The target is a DNA polymerase III subunit chi family protein from Sutterellaceae, or possibly one domain of it: MIQNIDYDKISVMSDLAFHTGVENRFKYACLAMRKAQRLNMSACVLLETDDELRRFDNMLWAFEPTSFIPHGRPNTPDMQRGGVALSTHAADLPGAELLVLLTHGAPIDTKALMERFPKIIDIVGRDDPELTEGRHRYVAYKRQGIEPTVVKRG

The starting design is an 88-residue minibinder: SEEERMKAHAERKLRYYRLSVSDLKEALAYDATEEEKALMKKLIKLYEEYKRIVESGDIDFDAAERLEKQLDAIIDDLWDRVYERSNQ

Structure prediction before any mutation:
Amino acid sequence: MIQNIDYDKISVMSDLAFHTGVENRFKYACLAMRKAQRLNMSACVLLETDDELRRFDNMLWAFEPTSFIPHGRPNTPDMQRGGVALSTHAADLPGAELLVLLTHGAPIDTKALMERFPKIIDIVGRDDPELTEGRHRYVAYKRQGIEPTVVKRG
Amino acid sequence: SEEERMKAHAERKLRYYRLSVSDLKEALAYDATEEEKALMKKLIKLYEEYKRIVESGDIDFDAAERLEKQLDAIIDDLWDRVYERSNQ
């Protein structure tokens, strides 16, 4: 009895879920991190700029007084007990079950991220400029040969 | 001035429509339905008229606004259709 793993099937196991109609991208991501914590799922967040990372970090810290979600940048004291890893550089992120994308454009090599993270969530705001940015990311994913699964939230 | 603000708005919308046509052509490239092809044809025609008005140098802002409503509606309709074929 010999089981052979089909590497083509393994390389296509990840899902990119494209959540549209969202009122506030950062708040939605905070809710996703809370859900991941409740499900004991490891999670990472990729952000566009250090300023946006700092703002998201502050928001996640203060999200709800009774919902402390451990988080921080990789290889810092804040992450000694584990938690959600935040970075502006995908290469710095540890392995995790979930990656949330809070970038403006699509990551240059989104397929490589899909090989590292079983589930990726992209969040699209319902109003401009986030609405238009999301449309551009959708096309960029298709250009990379990715078929996002659209989940309408608004 | 207010006229300068209205012109700047129109020029931003023109860039947005140009990118929207390009993105939608790519999003629909291999699987557009006949209705989607007809909507794209109409979108391109309206875009060309909007471009002509904005680039004229003496912009008819009422005409531009009427075209914006039609352009925005078709763009949103086409994106709804694109997303629906990718829906779970």

The site centers on a target helix bearing Thr132, Arg135, His136, Tyr138, Val139 and Arg143, and extends to the strand residues Phe18, Thr20, Thr149 and Val150. The binder meets it with Tyr16, Asp23 and Glu26 on helix 1, with Asp76, Trp79, Val82, Tyr83 and Ser86 on helix 3, and with its terminal Gln88. Each variant is built on, and compared with, the best design so far, called the incumbent. All structures and changes in binding come from prediction, not from measurement.

Asp23Pro, in helix 1, is expected to give a weaker binder. The original aspartate hydrogen-bonds to target His136 and rests against Val139, whereas the variant cannot be placed on the target with confidence. Proline lacks the carboxylate and tends to distort helices, and either property could be responsible. The starting design remains the incumbent.

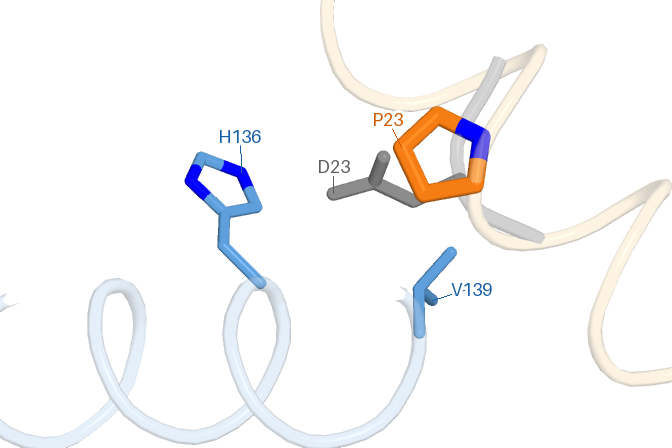
Asp23Pro is shown with the old side chain in gray, the new one in orange, and target His136 and Val139 in blue. The close-ups each come from a single predicted structure, whose polar contacts are dashed; the description keeps to bonds found in a majority of the models.

Trp79Leu, in helix 3, is computed to be strongly unfavorable. The tryptophan lies against target Arg135, Tyr138 and Val139, and with leucine no reliable binding mode emerges. Leucine is hydrophobic but has no flat aromatic face, which suggests that hydrophobicity alone is not enough here.

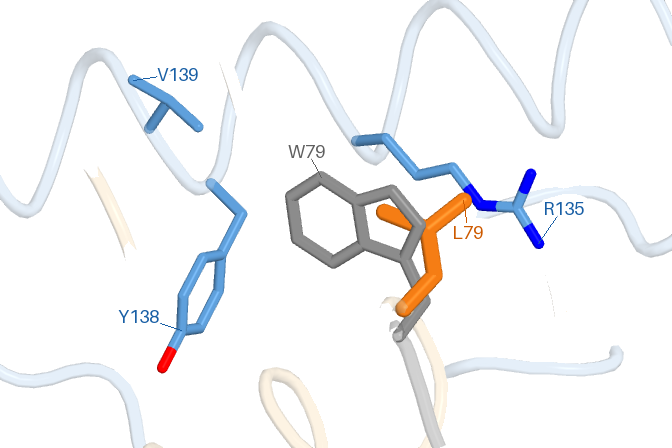
Trp79Leu is laid onto the earlier design's pose, beside target Arg135, Tyr138 and Val139.

With Asp23Leu/Glu26Thr, the modelled interface deteriorates. In the incumbent, both helix 1 acids touch target Val139, with Asp23 bonding to target His136 and Glu26 forming a salt bridge with target Arg143. The variant's placement is uncertain. Removing both polar pairings is a plausible cause, but the share of each mutation is unknown.

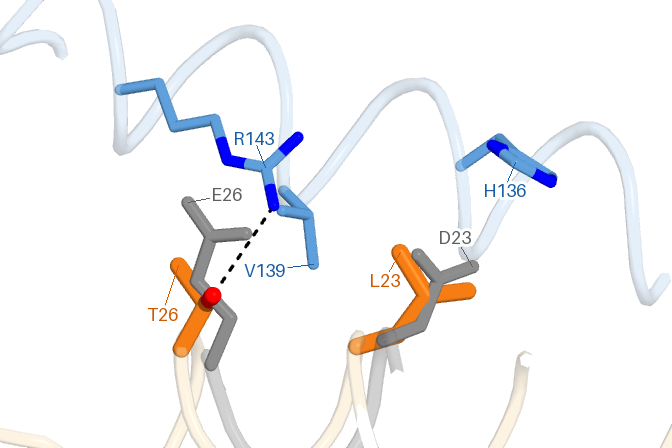
Asp23Leu/Glu26Thr appears with target His136, Val139 and Arg143.

Ser86Thr/Asn87Arg, at the end of helix 3, leaves predicted binding essentially unchanged. Ser86 hydrogen-bonds to target Tyr138, touches Val150 and pairs with that valine backbone to backbone. Thr86 keeps the backbone pairing but otherwise turns to target Glu147 and a hydrogen bond with the Pro148 backbone. Binder Asn87 only grazes target Val150, while Arg87 lies against target Lys152. The exchange of contacts appears to be an even one, and neither mutation is kept.

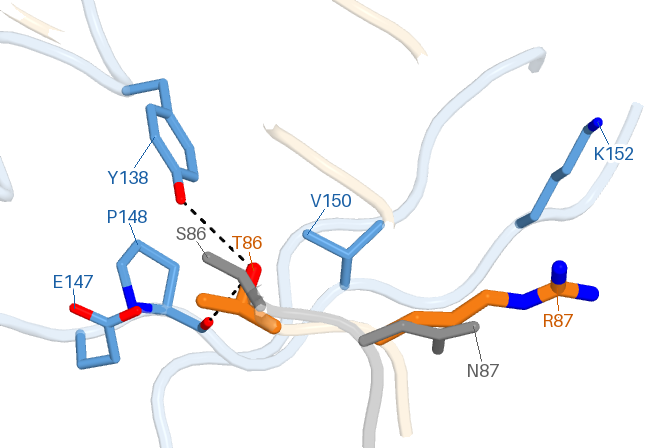
Ser86Thr/Asn87Arg is drawn with target Tyr138, Glu147, Pro148, Val150 and Lys152.

Tyr83His, in helix 3, is expected to hurt binding severely. The tyrosine covers a largely nonpolar patch formed by target Phe18, Thr20, Tyr138 and Val150. The variant yields no trustworthy complex, perhaps because the smaller, more polar imidazole is a poor match for that surface.

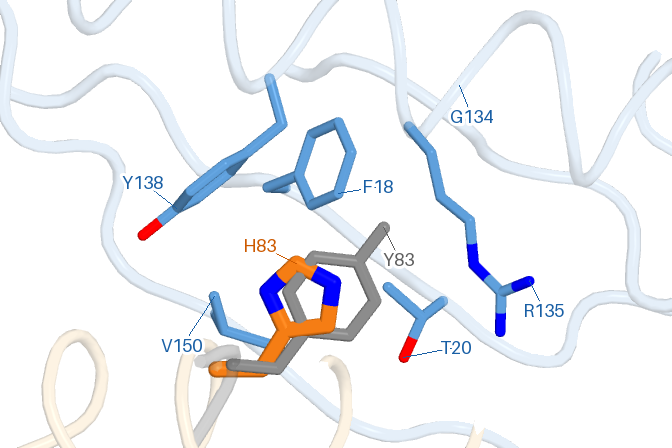
Tyr83His is shown among target residues including Phe18, Thr20, Tyr138 and Val150.

Trp79His/Ser86Ile is expected to be a much weaker binder. It replaces both the indole that meets target Arg135, Tyr138 and Val139 and the serine hydroxyl available to Tyr138, and its new contacts cannot be assigned reliably. Histidine may be too polar for position 79, although the two helix 3 mutations cannot be judged separately.

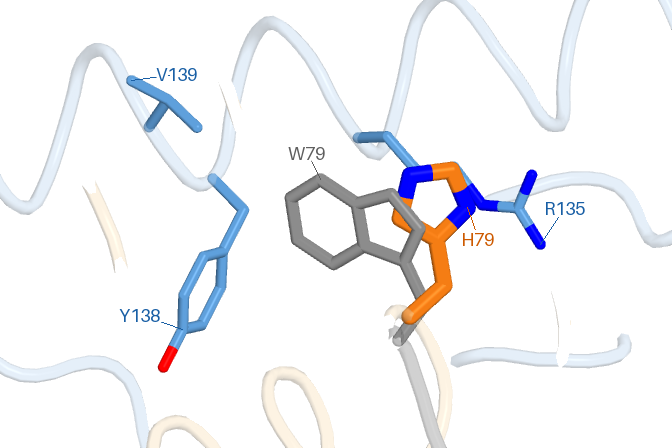
Trp79His, from Trp79His/Ser86Ile, is laid onto the earlier design's pose near target Arg135, Tyr138 and Val139.

With Trp79Arg, the modelled interface deteriorates sharply. No dependable arrangement replaces the tryptophan's packing against target Arg135, Tyr138 and Val139. Arginine is long enough to reach this surface, but it would bring a flexible, positively charged side chain next to Arg135, which probably disfavors it.

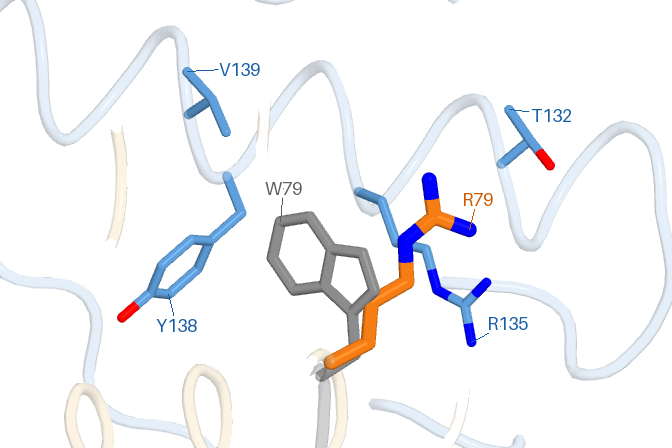
Trp79Arg is superposed on the earlier design's pose, with target Thr132, Arg135, Tyr138 and Val139.

Tyr16Glu/Asp23Gly, in helix 1, is computed to be unfavorable. Binder Tyr16 touches target Thr132 and hydrogen-bonds to Arg135, while binder Asp23 engages target His136 and Val139. How the variant sits is unresolved. Glycine removes the partner of His136 and may loosen the helix, but losing the tyrosine ring could also contribute.

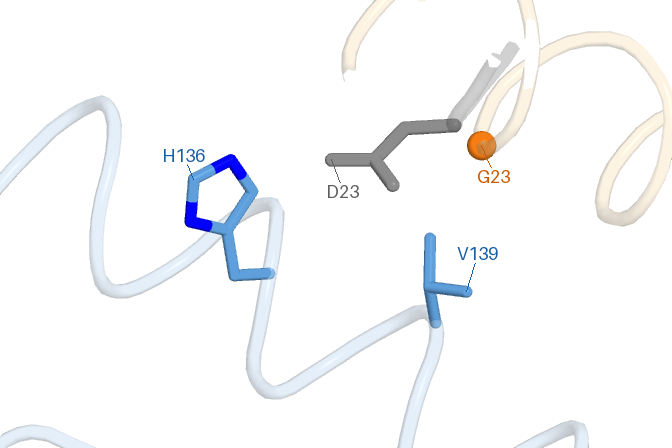
Asp23Gly, from Tyr16Glu/Asp23Gly, appears beside target His136 and Val139.

Asp62Glu/Tyr83Leu, in helix 3, is computed to be roughly neutral. Position 62 has no persistent contact with the target as either acid. Leu83 still meets target Phe18, Tyr138 and Val150 but no longer Thr20, and the hydrogen bond from binder Tyr16 to target Arg135 also disappears. The patch thus seems able to accept a nonpolar side chain without a ring or hydroxyl. The starting design is still the incumbent.

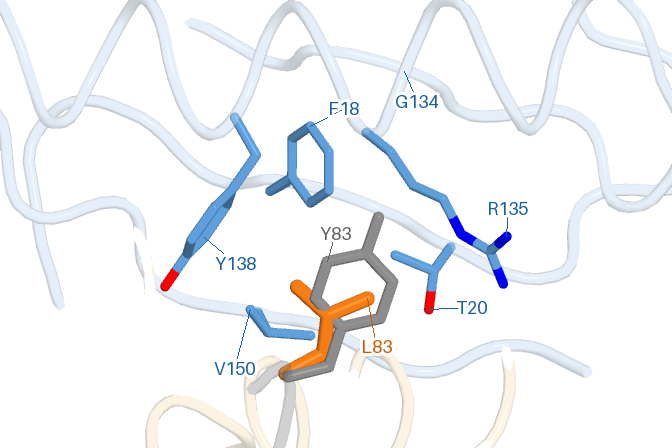
Tyr83Leu is shown with target residues including Phe18, Thr20, Tyr138 and Val150.

Glu26Arg, in helix 1, is expected neither to help nor to hurt. The glutamate's contact with target Val139 and salt bridge with Arg143 are gone, and the binder takes a different pose, with Arg26 near the like-charged target Arg54. These contacts do not explain the tie, and because the binder moves, they do not show that arginine suits the original site. The mutation is not retained.

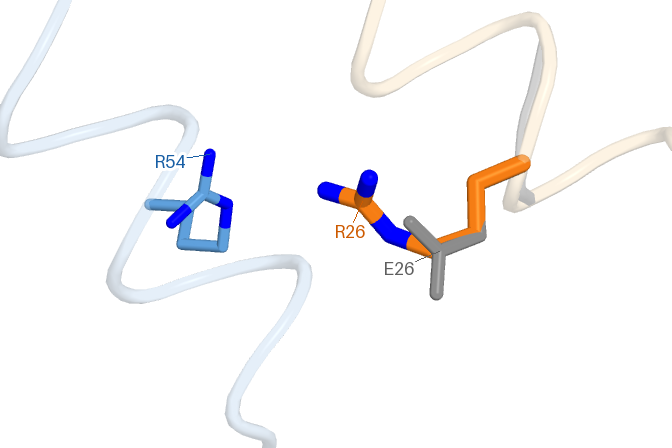
Glu26Arg is drawn near target Arg54, with the old binder laid onto the new pose.

Trp79Phe is expected to give a much stronger binder. Where tryptophan touches target Arg135, Tyr138 and Val139, phenylalanine touches only Arg135. Contacts also shift elsewhere: binder Lys13 gains a salt bridge with target Asp128, and binder Tyr16 settles against target Asp128 and Pro129 while giving up its hydrogen bond to Arg135. The backbone pairing of binder Ser86 with target Val150 is lost too. One interpretation is that the smaller ring preserves a nonpolar aromatic face for Arg135 while letting helix 1 seat better. This variant becomes the incumbent.

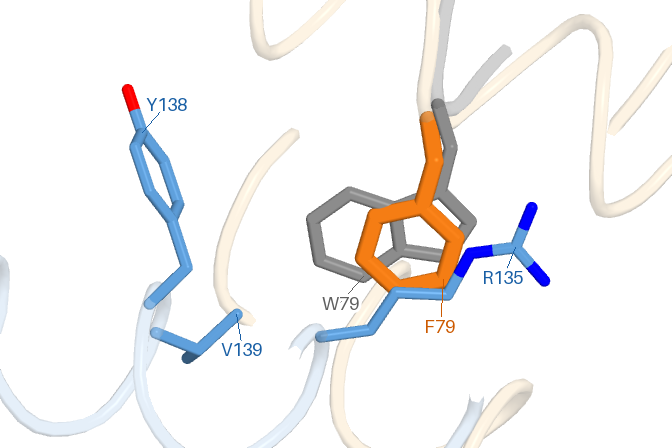
Trp79Phe is shown with target Arg135, Tyr138 and Val139.

Leu19Lys/Glu26Tyr, in helix 1, is computed to be highly unfavorable. Leu19 lies against target Thr132 and His136, whereas Lys19 keeps only His136 and approaches the positive Arg143. Tyr26 contacts target Val139, Lys142 and Arg143 and bonds to the Lys142 backbone, but cannot replace the glutamate's salt bridge. Binder Ser22 gains hydrogen bonds to target Arg143, and binder Tyr16 regains its bond to target Arg135, yet the recently acquired contacts with target Asp128 and Pro129 vanish. That loss and the poorer charge match near Arg143 may outweigh the added bonds.

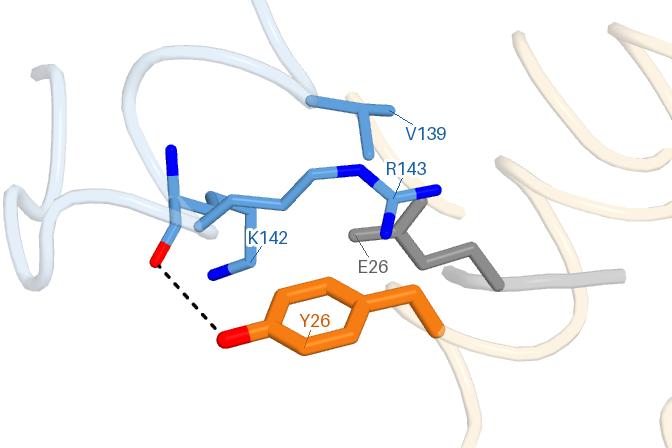
Glu26Tyr, from Leu19Lys/Glu26Tyr, appears with target Val139, Lys142 and Arg143.

Lys13Glu/Leu19Ile, also in helix 1, is expected to hurt greatly. The binder changes pose: Glu13 pairs with target Arg126 where Lys13 pairs with target Asp128, and position 19 leaves target Thr132 and His136 for Asp127, Asp128 and Leu131. Reversing the charge next to Asp128 could drive this shift, though the branching of isoleucine may also matter.

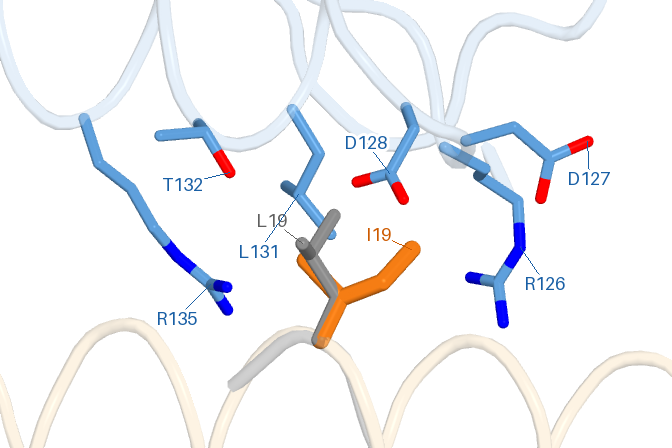
Leu19Ile is shown with the old binder laid onto the new pose, among target residues including Arg126, Asp127, Asp128 and Leu131.

With Phe79Ile, the modelled interface deteriorates drastically. The ring that rests on target Arg135 is removed, and the binder has no well-defined position on the target. Together with the earlier leucine result, this suggests that a smaller hydrophobic side chain helps here only if it also offers an aromatic face.

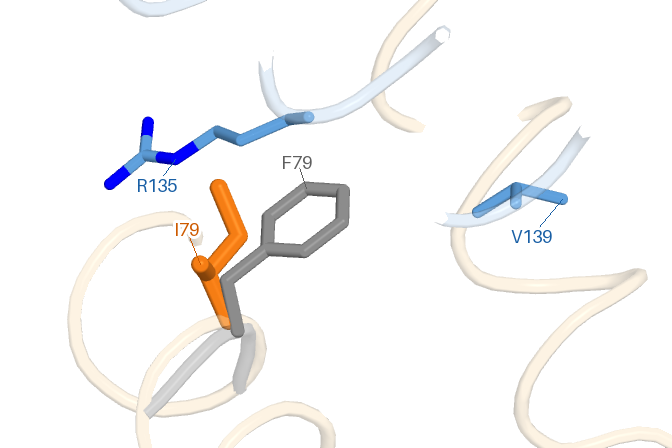
Phe79Ile is laid onto the earlier design's pose, beside target Arg135 and Val139.

Tyr83Ile is expected to yield a weaker binder. Isoleucine keeps contact with target Tyr138 and Val150 but not with Phe18 or Thr20, and binder Val82 also parts from target Tyr138. The tolerated leucine does reach Phe18, so reach and branching may be what count, although that variant also differs in carrying Trp79 and Glu62.

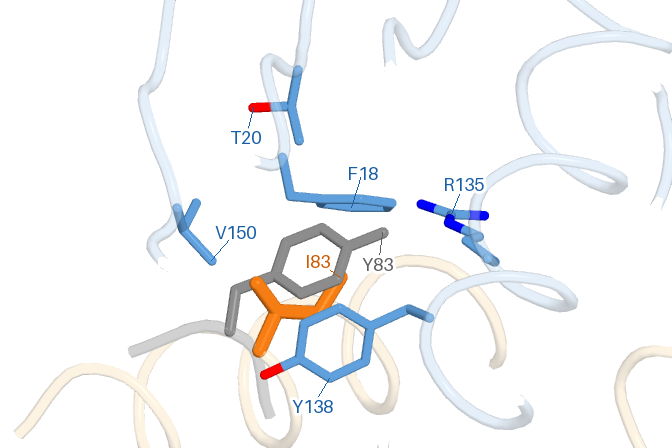
Tyr83Ile is drawn with target Phe18, Thr20, Arg135, Tyr138 and Val150.

With Tyr16Leu/Arg85Lys, the modelled interface improves. On helix 1, Leu16 meets target Asp128, Pro129 and Thr132, just as the tyrosine does. On helix 3, neither arginine nor lysine at position 85 engages the target consistently. Since Tyr16 no longer bonds to target Arg135 in the Phe79 design, a compact nonpolar side chain may serve better, but the gain cannot be assigned to either mutation alone. Both pass into the new incumbent.

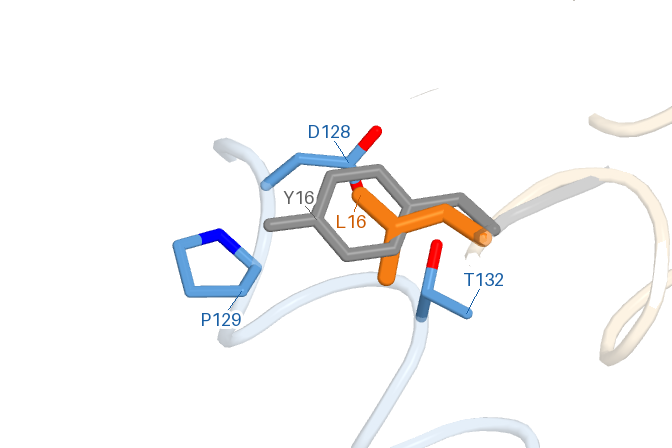
Tyr16Leu, from Tyr16Leu/Arg85Lys, is shown with target Asp128, Pro129 and Thr132.

Asp23Asn is computed to be very unfavorable. Aspartate and asparagine both hydrogen-bond to target His136 and lie against His136 and Val139, so the contacts do not account for the difference. The negative charge may be important on a target helix that also carries Arg135 and Arg143. The incumbent keeps Asp23.

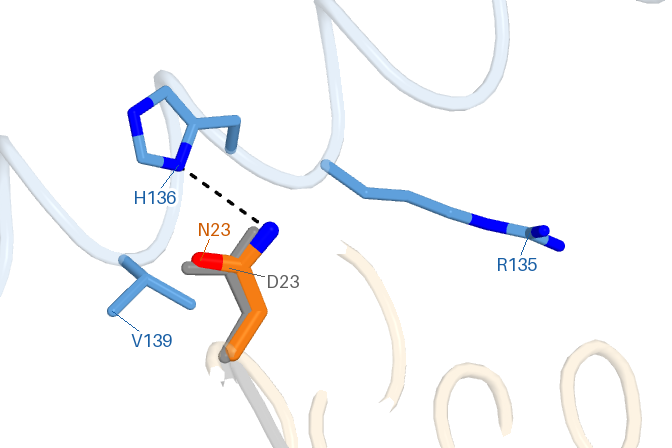
Asp23Asn appears beside target Arg135, His136 and Val139.

The best design overall carries Tyr16Leu/Trp79Phe/Arg85Lys, has a confidently modelled interface, and is expected to be a much stronger binder than the starting design: SEEERMKAHAERKLRLYRLSVSDLKEALAYDATEEEKALMKKLIKLYEEYKRIVESGDIDFDAAERLEKQLDAIIDDLFDRVYEKSNQ

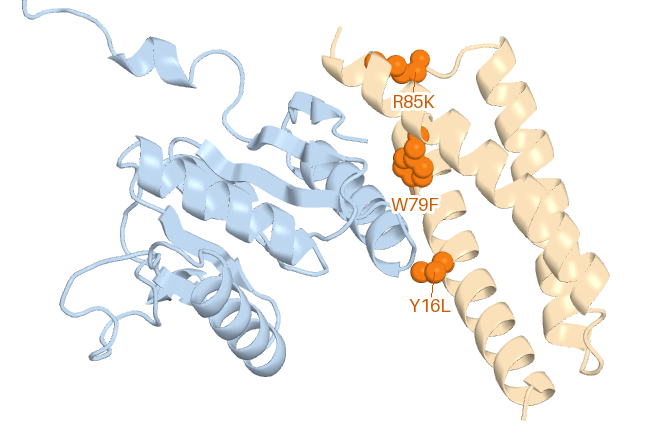
The whole final complex is shown with the target in pale blue, the binder in pale orange, and the side chains that differ from the start as orange spheres.

Against this target, the predictions favor nonpolar packing from two binder helices, flanked by complementary charges. On helix 3, they favor phenylalanine at position 79, against target Arg135. It is the only mutation computed to help on its own, and it fares far better than tryptophan, leucine, isoleucine or arginine. Binder position 83 appears to need a largely nonpolar side chain that spans target Phe18, Tyr138 and Val150, as tyrosine and leucine do, while histidine and isoleucine are disfavored. Binder Asp76 pairs with target Arg135 and binder Val82 touches target Tyr138, but neither is tested by mutation. Positions 86 and 87 tolerate at least threonine and arginine together.

On helix 1, the clearest predicted preference is for aspartate at position 23, facing target His136, where even asparagine is a poor substitute. The favored design also has leucines at positions 16 and 19 around target Thr132, Lys13 opposite target Asp128, and Glu26 opposite target Arg143. Support for these is less direct, since it comes from paired mutations, and Glu26Arg alone is neutral in another pose. The predictions argue against removing the charge at position 23 or the aromatic ring at position 79, and more tentatively against placing like charges beside target Asp128, Arg135 or Arg143, or trading established packing and salt bridges for extra hydrogen bonds.